# Redesigning a nanobody against a Pseudomonas antitoxin domain

The surface covered by this nanobody (VHH) was a largely helical patch, with an adjoining loop, on a Pseudomonas antitoxin Xre/MbcA/ParS toxin-binding domain-containing protein.

Target sequence: MSTIPADQQANFSDVLEAALSLYNGDVEAARHWMANSVKGLGGKSPVTMLATREETQSVLDYIRRLEHGFGA

Starting nanobody: EVQLQASGGGLVQAGGSLRLSCAASGRTSFIVNMAWFRQAPGKEREFVTAINLFLGTTSYTDSVKGRFTISRDNAKNTVYLEMNSLKPEDTAVYYCATSHIFSSEIDYGLEPYGYWGQGTQVTVSS

Predicted starting complex, target first:
Amino acid sequence: MSTIPADQQANFSDVLEAALSLYNGDVEAARHWMANSVKGLGGKSPVTMLATREETQSVLDYIRRLEHGFGA
Amino acid sequence: EVQLQASGGGLVQAGGSLRLSCAASGRTSFIVNMAWFRQAPGKEREFVTAINLFLGTTSYTDSVKGRFTISRDNAKNTVYLEMNSLKPEDTAVYYCATSHIFSSEIDYGLEPYGYWGQGTQVTVSS
Repeated sequence: MSTIPADQQANFSDVLEAALSLYNGDVEAARHWMANSVKGLGGKSPVTMLATREETQSVLDYIRRLEHGFGA
Repeated sequence: EVQLQASGGGLVQAGGSLRLSCAASGRTSFIVNMAWFRQAPGKEREFVTAINLFLGTTSYTDSVKGRFTISRDNAKNTVYLEMNSLKPEDTAVYYCATSHIFSSEIDYGLEPYGYWGQGTQVTVSS
């Protein structure tokens, strides 16, 4: 894996923290979710949505919706 | 803070096999890559293999392809290195290392790897 820009690394860290919170600290569940296709994100996987802050924010907003009542 | 414990090294005759283990402890949820490097006497530390814990992708330096296999334990922060068809030139101290840096390609350099184990000696006699 090549080094990526610092802002994309920050995007990754933010999504990982949110996914870990969503899965109550279950590291393997969070990793699996981030690496696989998600219908609510148009079939994209979260790890492919880190190139821009706009895409990343869509993932974070989606996780927030999941935490607050749409699929708990 | 991550602590790494490498084990499984030893003395083996050429053509033999060894299995190395690297167990990570501490703040492990952010580990992205786990890798093996090696350092032979008088040489620089070199990349051997790595696995991305999110994507499951692996990479191998050319000289070990087909002979070495990296794998991971899903429930534990542990990776294994199965070394088959060992040659005298595989003699080295093998180091486990981890990186928190996410990328689609595995980096062969040392710089992304922030945490390192003590190393385990592998000696292959002819």

Residues are numbered sequentially along each chain, without an antibody numbering scheme. All structures and binding changes were computed, and none was measured experimentally. Every substitution was made in the nanobody, and each candidate was built from and compared with the running best, initially the starting sequence.

## Phe102His

In CDR3, Phe102 packed against target Phe12, Val47 and Leu50, and its backbone hydrogen-bonded to target Gln9. Histidine was predicted to destabilize the complex greatly. No reliable binding pose emerged, suggesting that a smaller, polar ring suited this hydrophobic patch poorly.

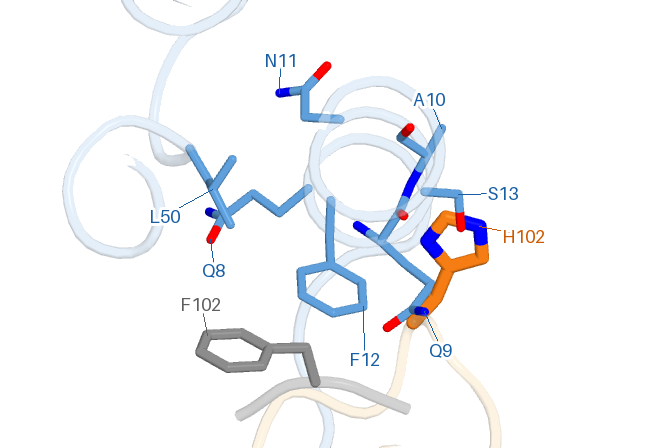
Phe102His overlaid on the earlier pose near target Gln9, Phe12 and Leu50, with the old side chain gray, the new one orange and target residues blue. Only one of the repeated predictions is pictured each time, with dashes for its possible hydrogen bonds; only those that persist from model to model count as bonds in the text.

## Phe30Tyr + Ile31Thr

In CDR1, Phe30 lay against target Ser13 and Leu16, while Ile31 made a backbone hydrogen bond to target Arg31. The pair was predicted to stabilize the complex and became the running best. Tyr30 kept the Leu16 contact and hydrogen-bonded to target Glu17, while Thr31 preserved the backbone bond. The added hydroxyl of tyrosine offered a plausible explanation, although neither substitution was tested alone.

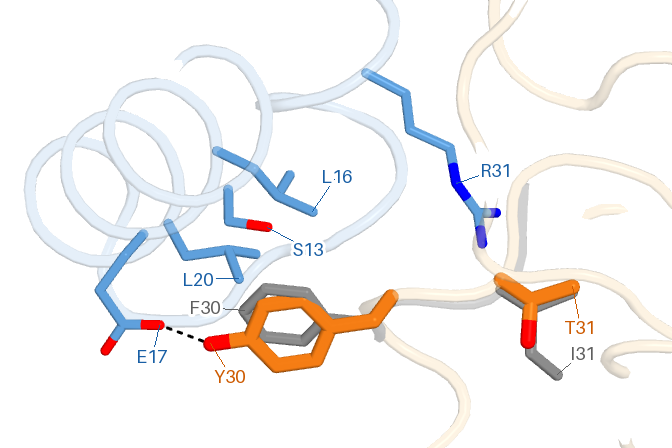
Phe30Tyr + Ile31Thr beside target Leu16, Glu17 and Arg31.

## Leu53Val + Phe102Leu

Leu53 in CDR2 rested on target Arg31, and Phe102 covered the hydrophobic patch. Shrinking both was predicted to destabilize the complex severely, leaving no dependable pose. Reduced nonpolar contact was a likely cause, but the two effects could not be separated.

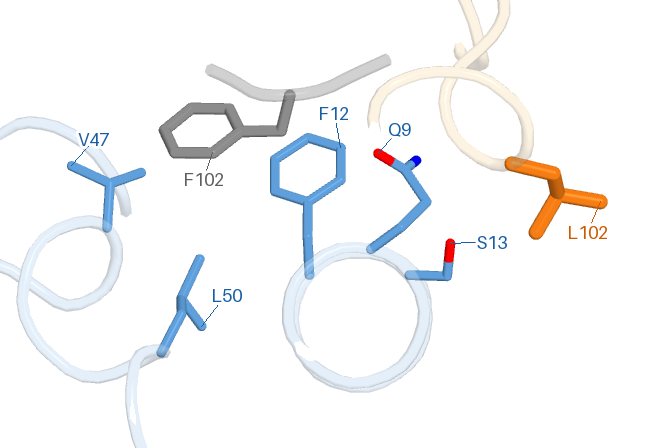
Phe102Leu overlaid on the earlier pose near target Phe12, Val47 and Leu50.

## Thr31Phe + Phe54Tyr

Thr31 bonded through its backbone to target Arg31; Phe54 in CDR2 contacted target Phe12, Leu16, Arg31 and Met34. This candidate was predicted to destabilize the complex. Phe31 retained the bond, Tyr54 exchanged Leu16 for target Val47, and binder Ser29 lost target Leu20. Either extra bulk at 31 or a hydroxyl in mostly nonpolar surroundings could have been responsible.

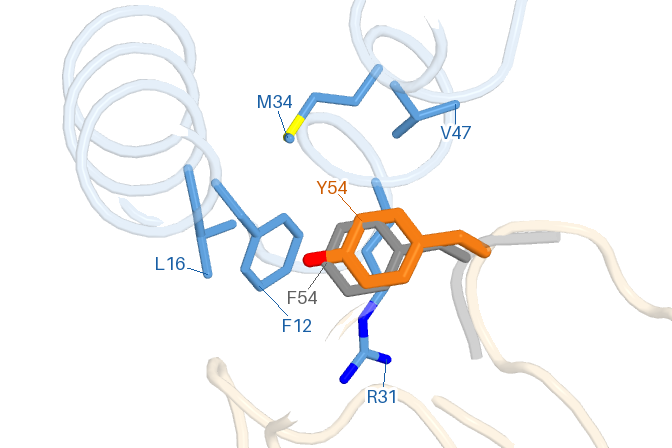
Phe54Tyr among target Phe12, Leu16, Arg31, Met34 and Val47.

## Ser29Ala

Ser29 in CDR1 sat against target Leu20 and Val27. Alanine was predicted to stabilize the complex and was carried forward. It kept the Val27 contact and formed a backbone hydrogen bond to target Arg31, while binder Thr28 lost one. Binder Phe54 also shifted from target Leu16 to Val47. A methyl group probably suited the nonpolar neighbor better than a hydroxymethyl group did.

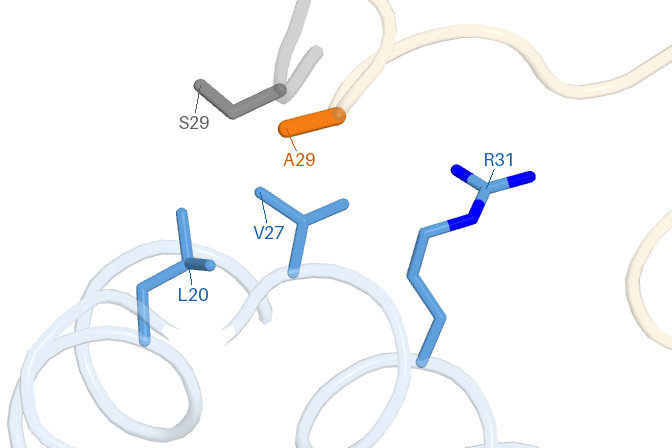
Ser29Ala near target Leu20, Val27 and Arg31.

## His100Tyr + Phe102Leu

Both CDR3 residues made backbone hydrogen bonds to target Gln9, and Phe102 also touched target Gln8, Phe12, Val47 and Leu50. A large destabilization of the complex was predicted. Both bonds survived, but Leu102 packed only against Leu50, suggesting that leucine could not span the patch. Tyr100 may also have contributed.

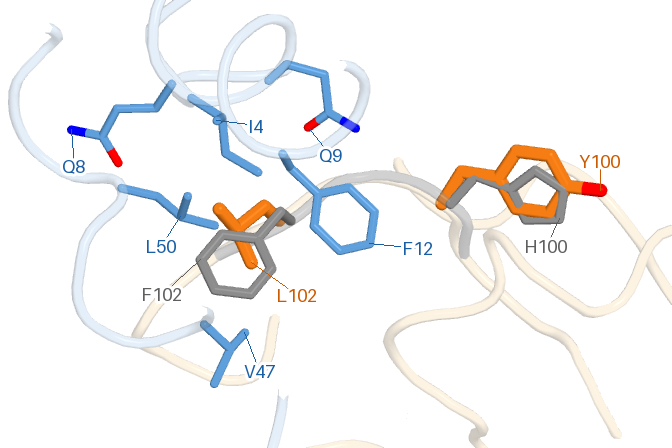
His100Tyr + Phe102Leu near target Gln9, Phe12, Val47 and Leu50.

## Thr28Tyr + Asp107Ala

Thr28 in CDR1 grazed target Arg31, and Asp107 in CDR3 hydrogen-bonded to target Ser2. Together the substitutions were predicted to destabilize the complex. Tyr28 gained packing against target Val27 and a backbone bond to Arg31, but Ala107 made no lasting contact and binder Tyr30 lost packing against target Glu17. These losses may have outweighed the gains.

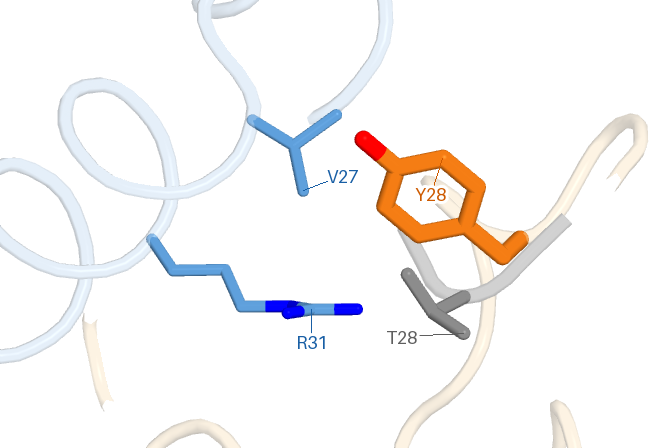
Thr28Tyr beside target Val27 and Arg31.

## Leu55Phe + His100Glu

Leu55 in CDR2 only brushed target Val47, while His100 bonded through its backbone to target Gln9. This combination, predicted to stabilize the complex, became the running best. Phe55 packed against Val47 and Glu100 kept the backbone bond, although binder Tyr30 lost some packing. The larger ring plausibly filled space beside Val47, but its contribution could not be separated from that of the new charge.

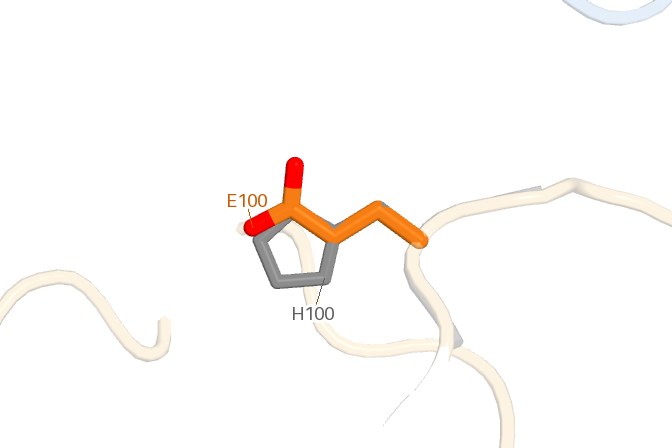
His100Glu, with no target residue close enough to be drawn.

## Glu105Asp

Glu105 in CDR3 had no persistent target contact. Shortening it was predicted to leave the stability of the complex essentially unchanged, and glutamate was retained. Asp105 merely grazed target Ser2, consistent with a conservative change at the periphery.

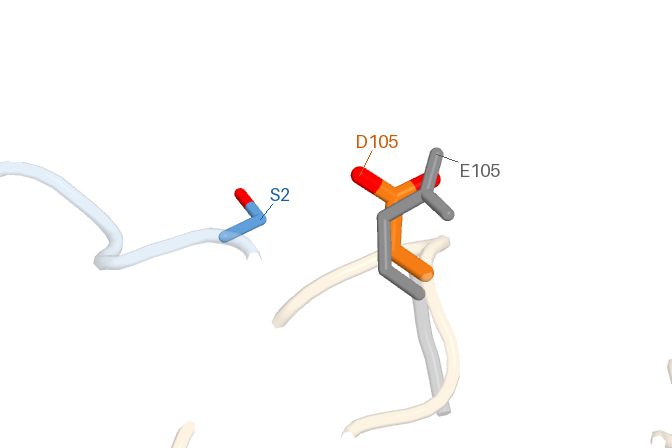
Glu105Asp near target Ser2.

## Tyr30Gly + Tyr108Thr

Tyr30 packed against target Leu16 and hydrogen-bonded to target Glu17, whereas Tyr108 in CDR3 made no regular contact. The prediction was that these substitutions would destabilize the complex. Gly30 scarcely reached Leu16 and lost the Glu17 bond; Thr108 remained out of contact. Removing the ring at 30 was a plausible cause, but not necessarily the only one.

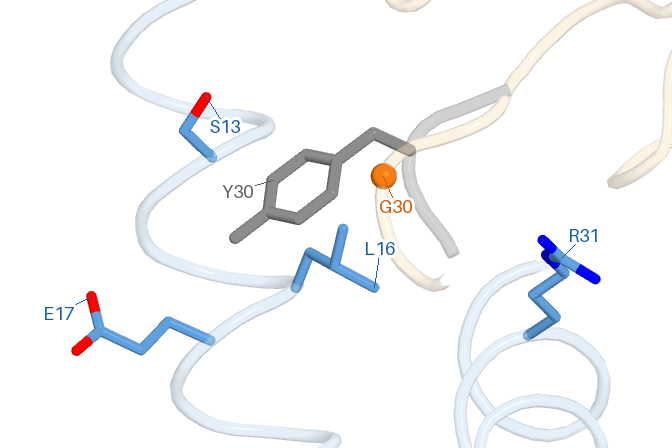
Tyr30Gly near target Leu16 and Glu17.

## Tyr30Thr + Phe54Tyr

Tyr30 engaged target Leu16 and Glu17, and Phe54 contacted target Phe12, Arg31, Met34 and Val47. This pair was predicted to destabilize the complex. Tyr54 kept those partners, but Thr30, probably too short, hardly touched Leu16 and missed Glu17. Binder Ala29 and Thr31 lost their backbone bonds to Arg31. New contacts, including a salt bridge from binder Arg72 to target Glu28, apparently did not compensate.

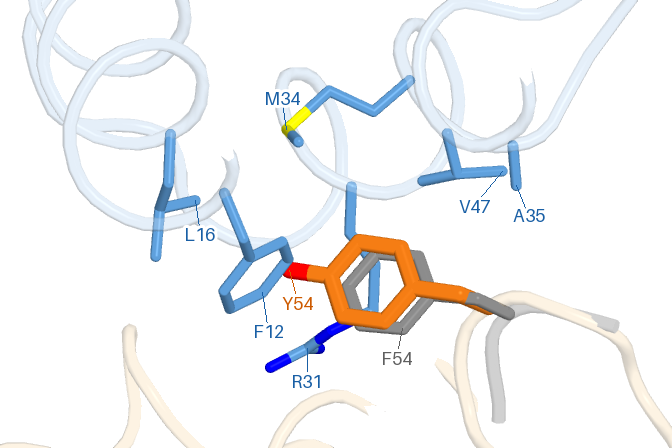
Phe54Tyr among target Phe12, Arg31, Met34 and Val47.

## Ser104Leu

Ser104 in CDR3 had no stable target partner. Leucine was predicted to destabilize the complex. It made only glancing contact with target Val47, while the backbone bond to target Arg31 moved from binder Ala29 to Thr28. The contacts did not clearly explain the result.

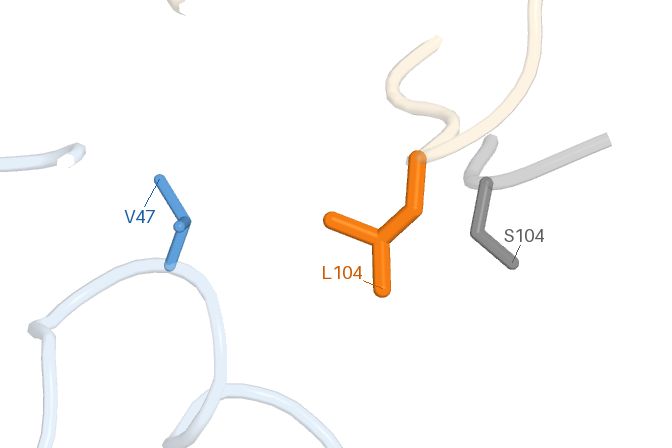
Ser104Leu near target Val47.

## Leu53Met + Phe54Met

Leu53 lightly touched target Arg31, and Phe54 nestled among target Phe12, Arg31, Met34 and Val47. The two methionines were predicted to destabilize the complex markedly. Met53 behaved much like leucine, but Met54 retained only Arg31. A flexible chain probably could not replace the broad face of the ring.

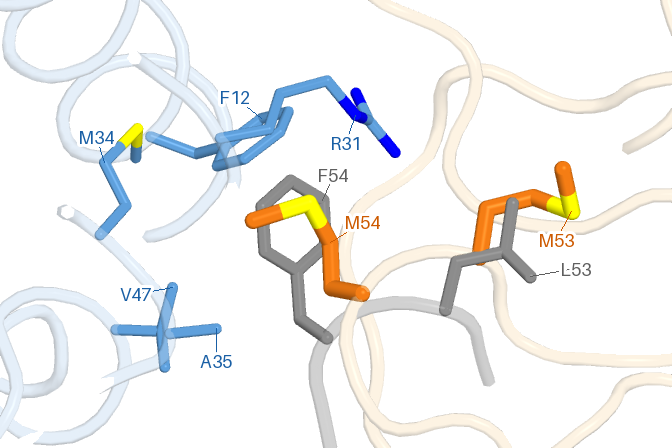
Leu53Met + Phe54Met near target Phe12, Arg31, Met34 and Val47.

## Phe54Gly + Phe102Leu

Both phenylalanines packed against target Phe12 and Val47. Replacing them was predicted to destabilize the complex profoundly. No trustworthy pose remained, probably because much of the hydrophobic core of the interface had been removed.

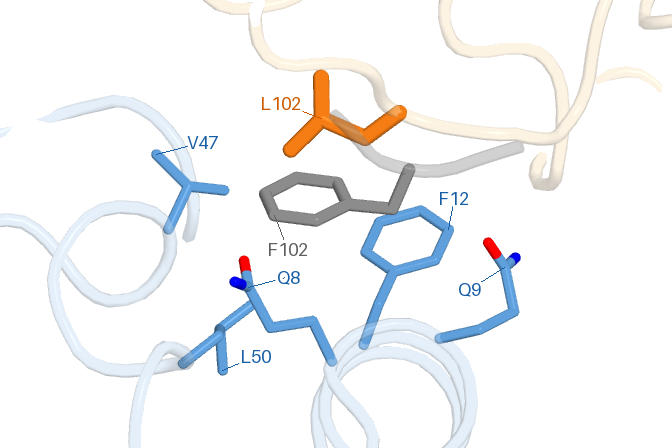
Phe102Leu overlaid on the earlier pose near target Phe12, Val47 and Leu50.

## Phe54Met + Glu100Arg

Phe54 occupied the site around target Phe12 and Met34, and the Glu100 backbone bonded to target Gln9. Strong destabilization of the complex was predicted, and the pose became uncertain. Loss of the ring may have sufficed, so the effect of reversing the charge at 100 remained unknown.

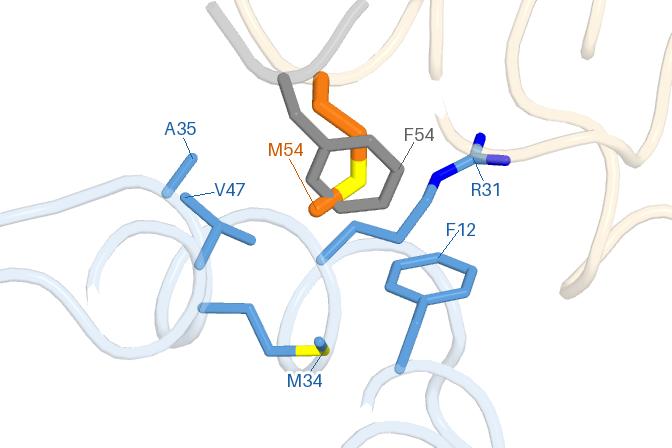
Phe54Met near target Phe12, Arg31, Met34 and Val47.

## Phe54Trp

Phe54 lay against target Phe12, Arg31, Met34 and Val47. Tryptophan was predicted to destabilize the complex greatly. It kept these partners and added target Leu16, but binder Arg72 came close to the similarly charged target Arg31. The larger ring may have forced an unfavorable fit; more contact did not mean stronger predicted binding.

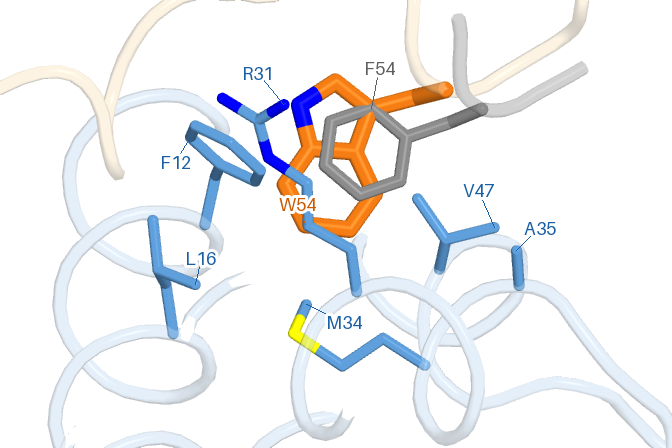
Phe54Trp among target Phe12, Leu16, Arg31, Met34 and Val47.

## Tyr108Thr

Tyr108 made no consistent target contact. On its own, threonine was predicted to destabilize the complex. It also stayed off the target, and the contacts offered no explanation; tyrosine may have supported the shape of CDR3. The earlier Tyr30Gly + Tyr108Thr result therefore could not be assigned to glycine alone.

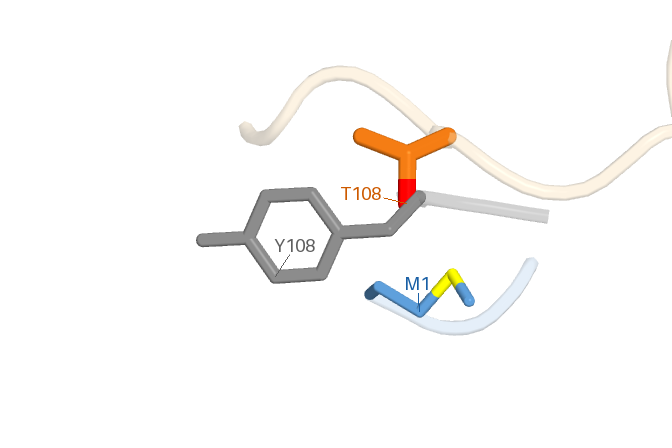
Tyr108Thr near target Met1.

## Tyr30Phe + Ile101Leu

Tyr30 contacted target Leu16 and Glu17, while Ile101 in CDR3 skimmed target Gln9. These conservative substitutions were predicted to destabilize the complex. Phe30 packed against target Ser13 and Leu16 but lacked the Glu17 bond, and Leu101 remained marginal. This supported a role for the tyrosine hydroxyl without isolating it.

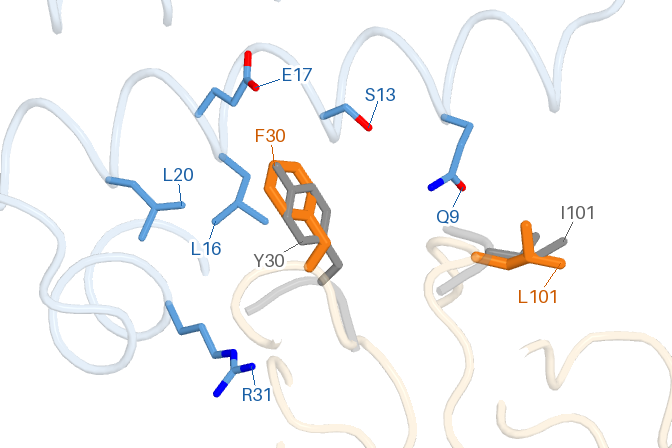
Tyr30Phe + Ile101Leu near target Gln9, Ser13, Leu16 and Glu17.

## Ala29Ser + Phe102Tyr

Ala29 touched target Val27 and bonded through its backbone to target Arg31; Phe102 covered target Phe12, Val47 and Leu50. Adding a hydroxyl to each was predicted to destabilize the complex sharply. Ser29 lost its backbone bond, Tyr102 traded packing against Val47 for a hydrogen bond to that residue's backbone, and binder Arg72 approached Arg31. Serine had already fared worse than alanine, but a polar group in the hydrophobic patch probably added to the cost.

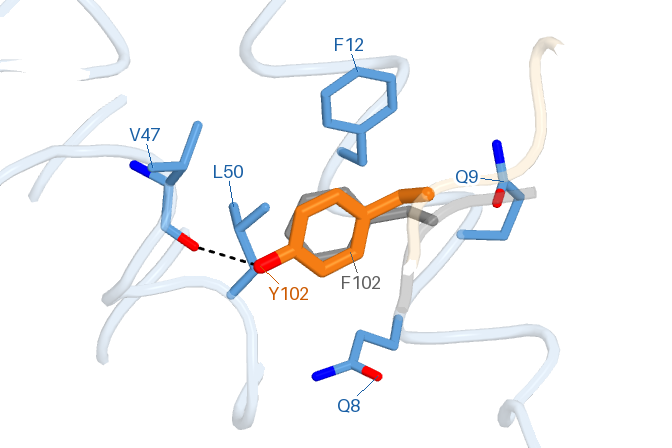
Phe102Tyr near target Gln9, Phe12, Val47 and Leu50.

## The resulting design

The best design overall carried Ser29Ala + Phe30Tyr + Ile31Thr + Leu55Phe + His100Glu. It had a confidently modelled interface and was predicted to form a far more stable complex than the starting nanobody.

Final nanobody: EVQLQASGGGLVQAGGSLRLSCAASGRTAYTVNMAWFRQAPGKEREFVTAINLFFGTTSYTDSVKGRFTISRDNAKNTVYLEMNSLKPEDTAVYYCATSEIFSSEIDYGLEPYGYWGQGTQVTVSS

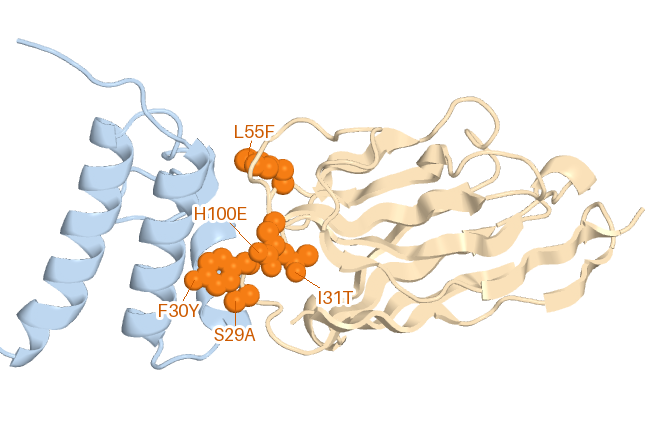
The final complex, with the target pale blue, the nanobody pale orange and side chains that differ from the start as orange spheres.

## What the target wants from a binder

The predictions favored phenylalanine at binder positions 54 and 102, covering the hydrophobic surface formed by target Phe12, Met34, Val47 and Leu50. Binder Val32 and Phe55 extended this packing to either side. In CDR1, they favored a small nonpolar residue at 29 beside target Val27, and tyrosine at 30, which reached both target Leu16 and Glu17.

Backbone hydrogen bonds joined binder positions 29 and 31 to target Arg31, and 100 and 102 to target Gln9. Threonine at 31 and glutamate at 100 accompanied predicted gains, but their own contributions were unresolved.

The predictions argued against smaller, more polar or bulkier replacements at 54 and 102, although most were tested in pairs, and against poses that brought binder Arg72 near target Arg31. They also favored keeping binder Ser104 and Tyr108, even though neither steadily touched the target.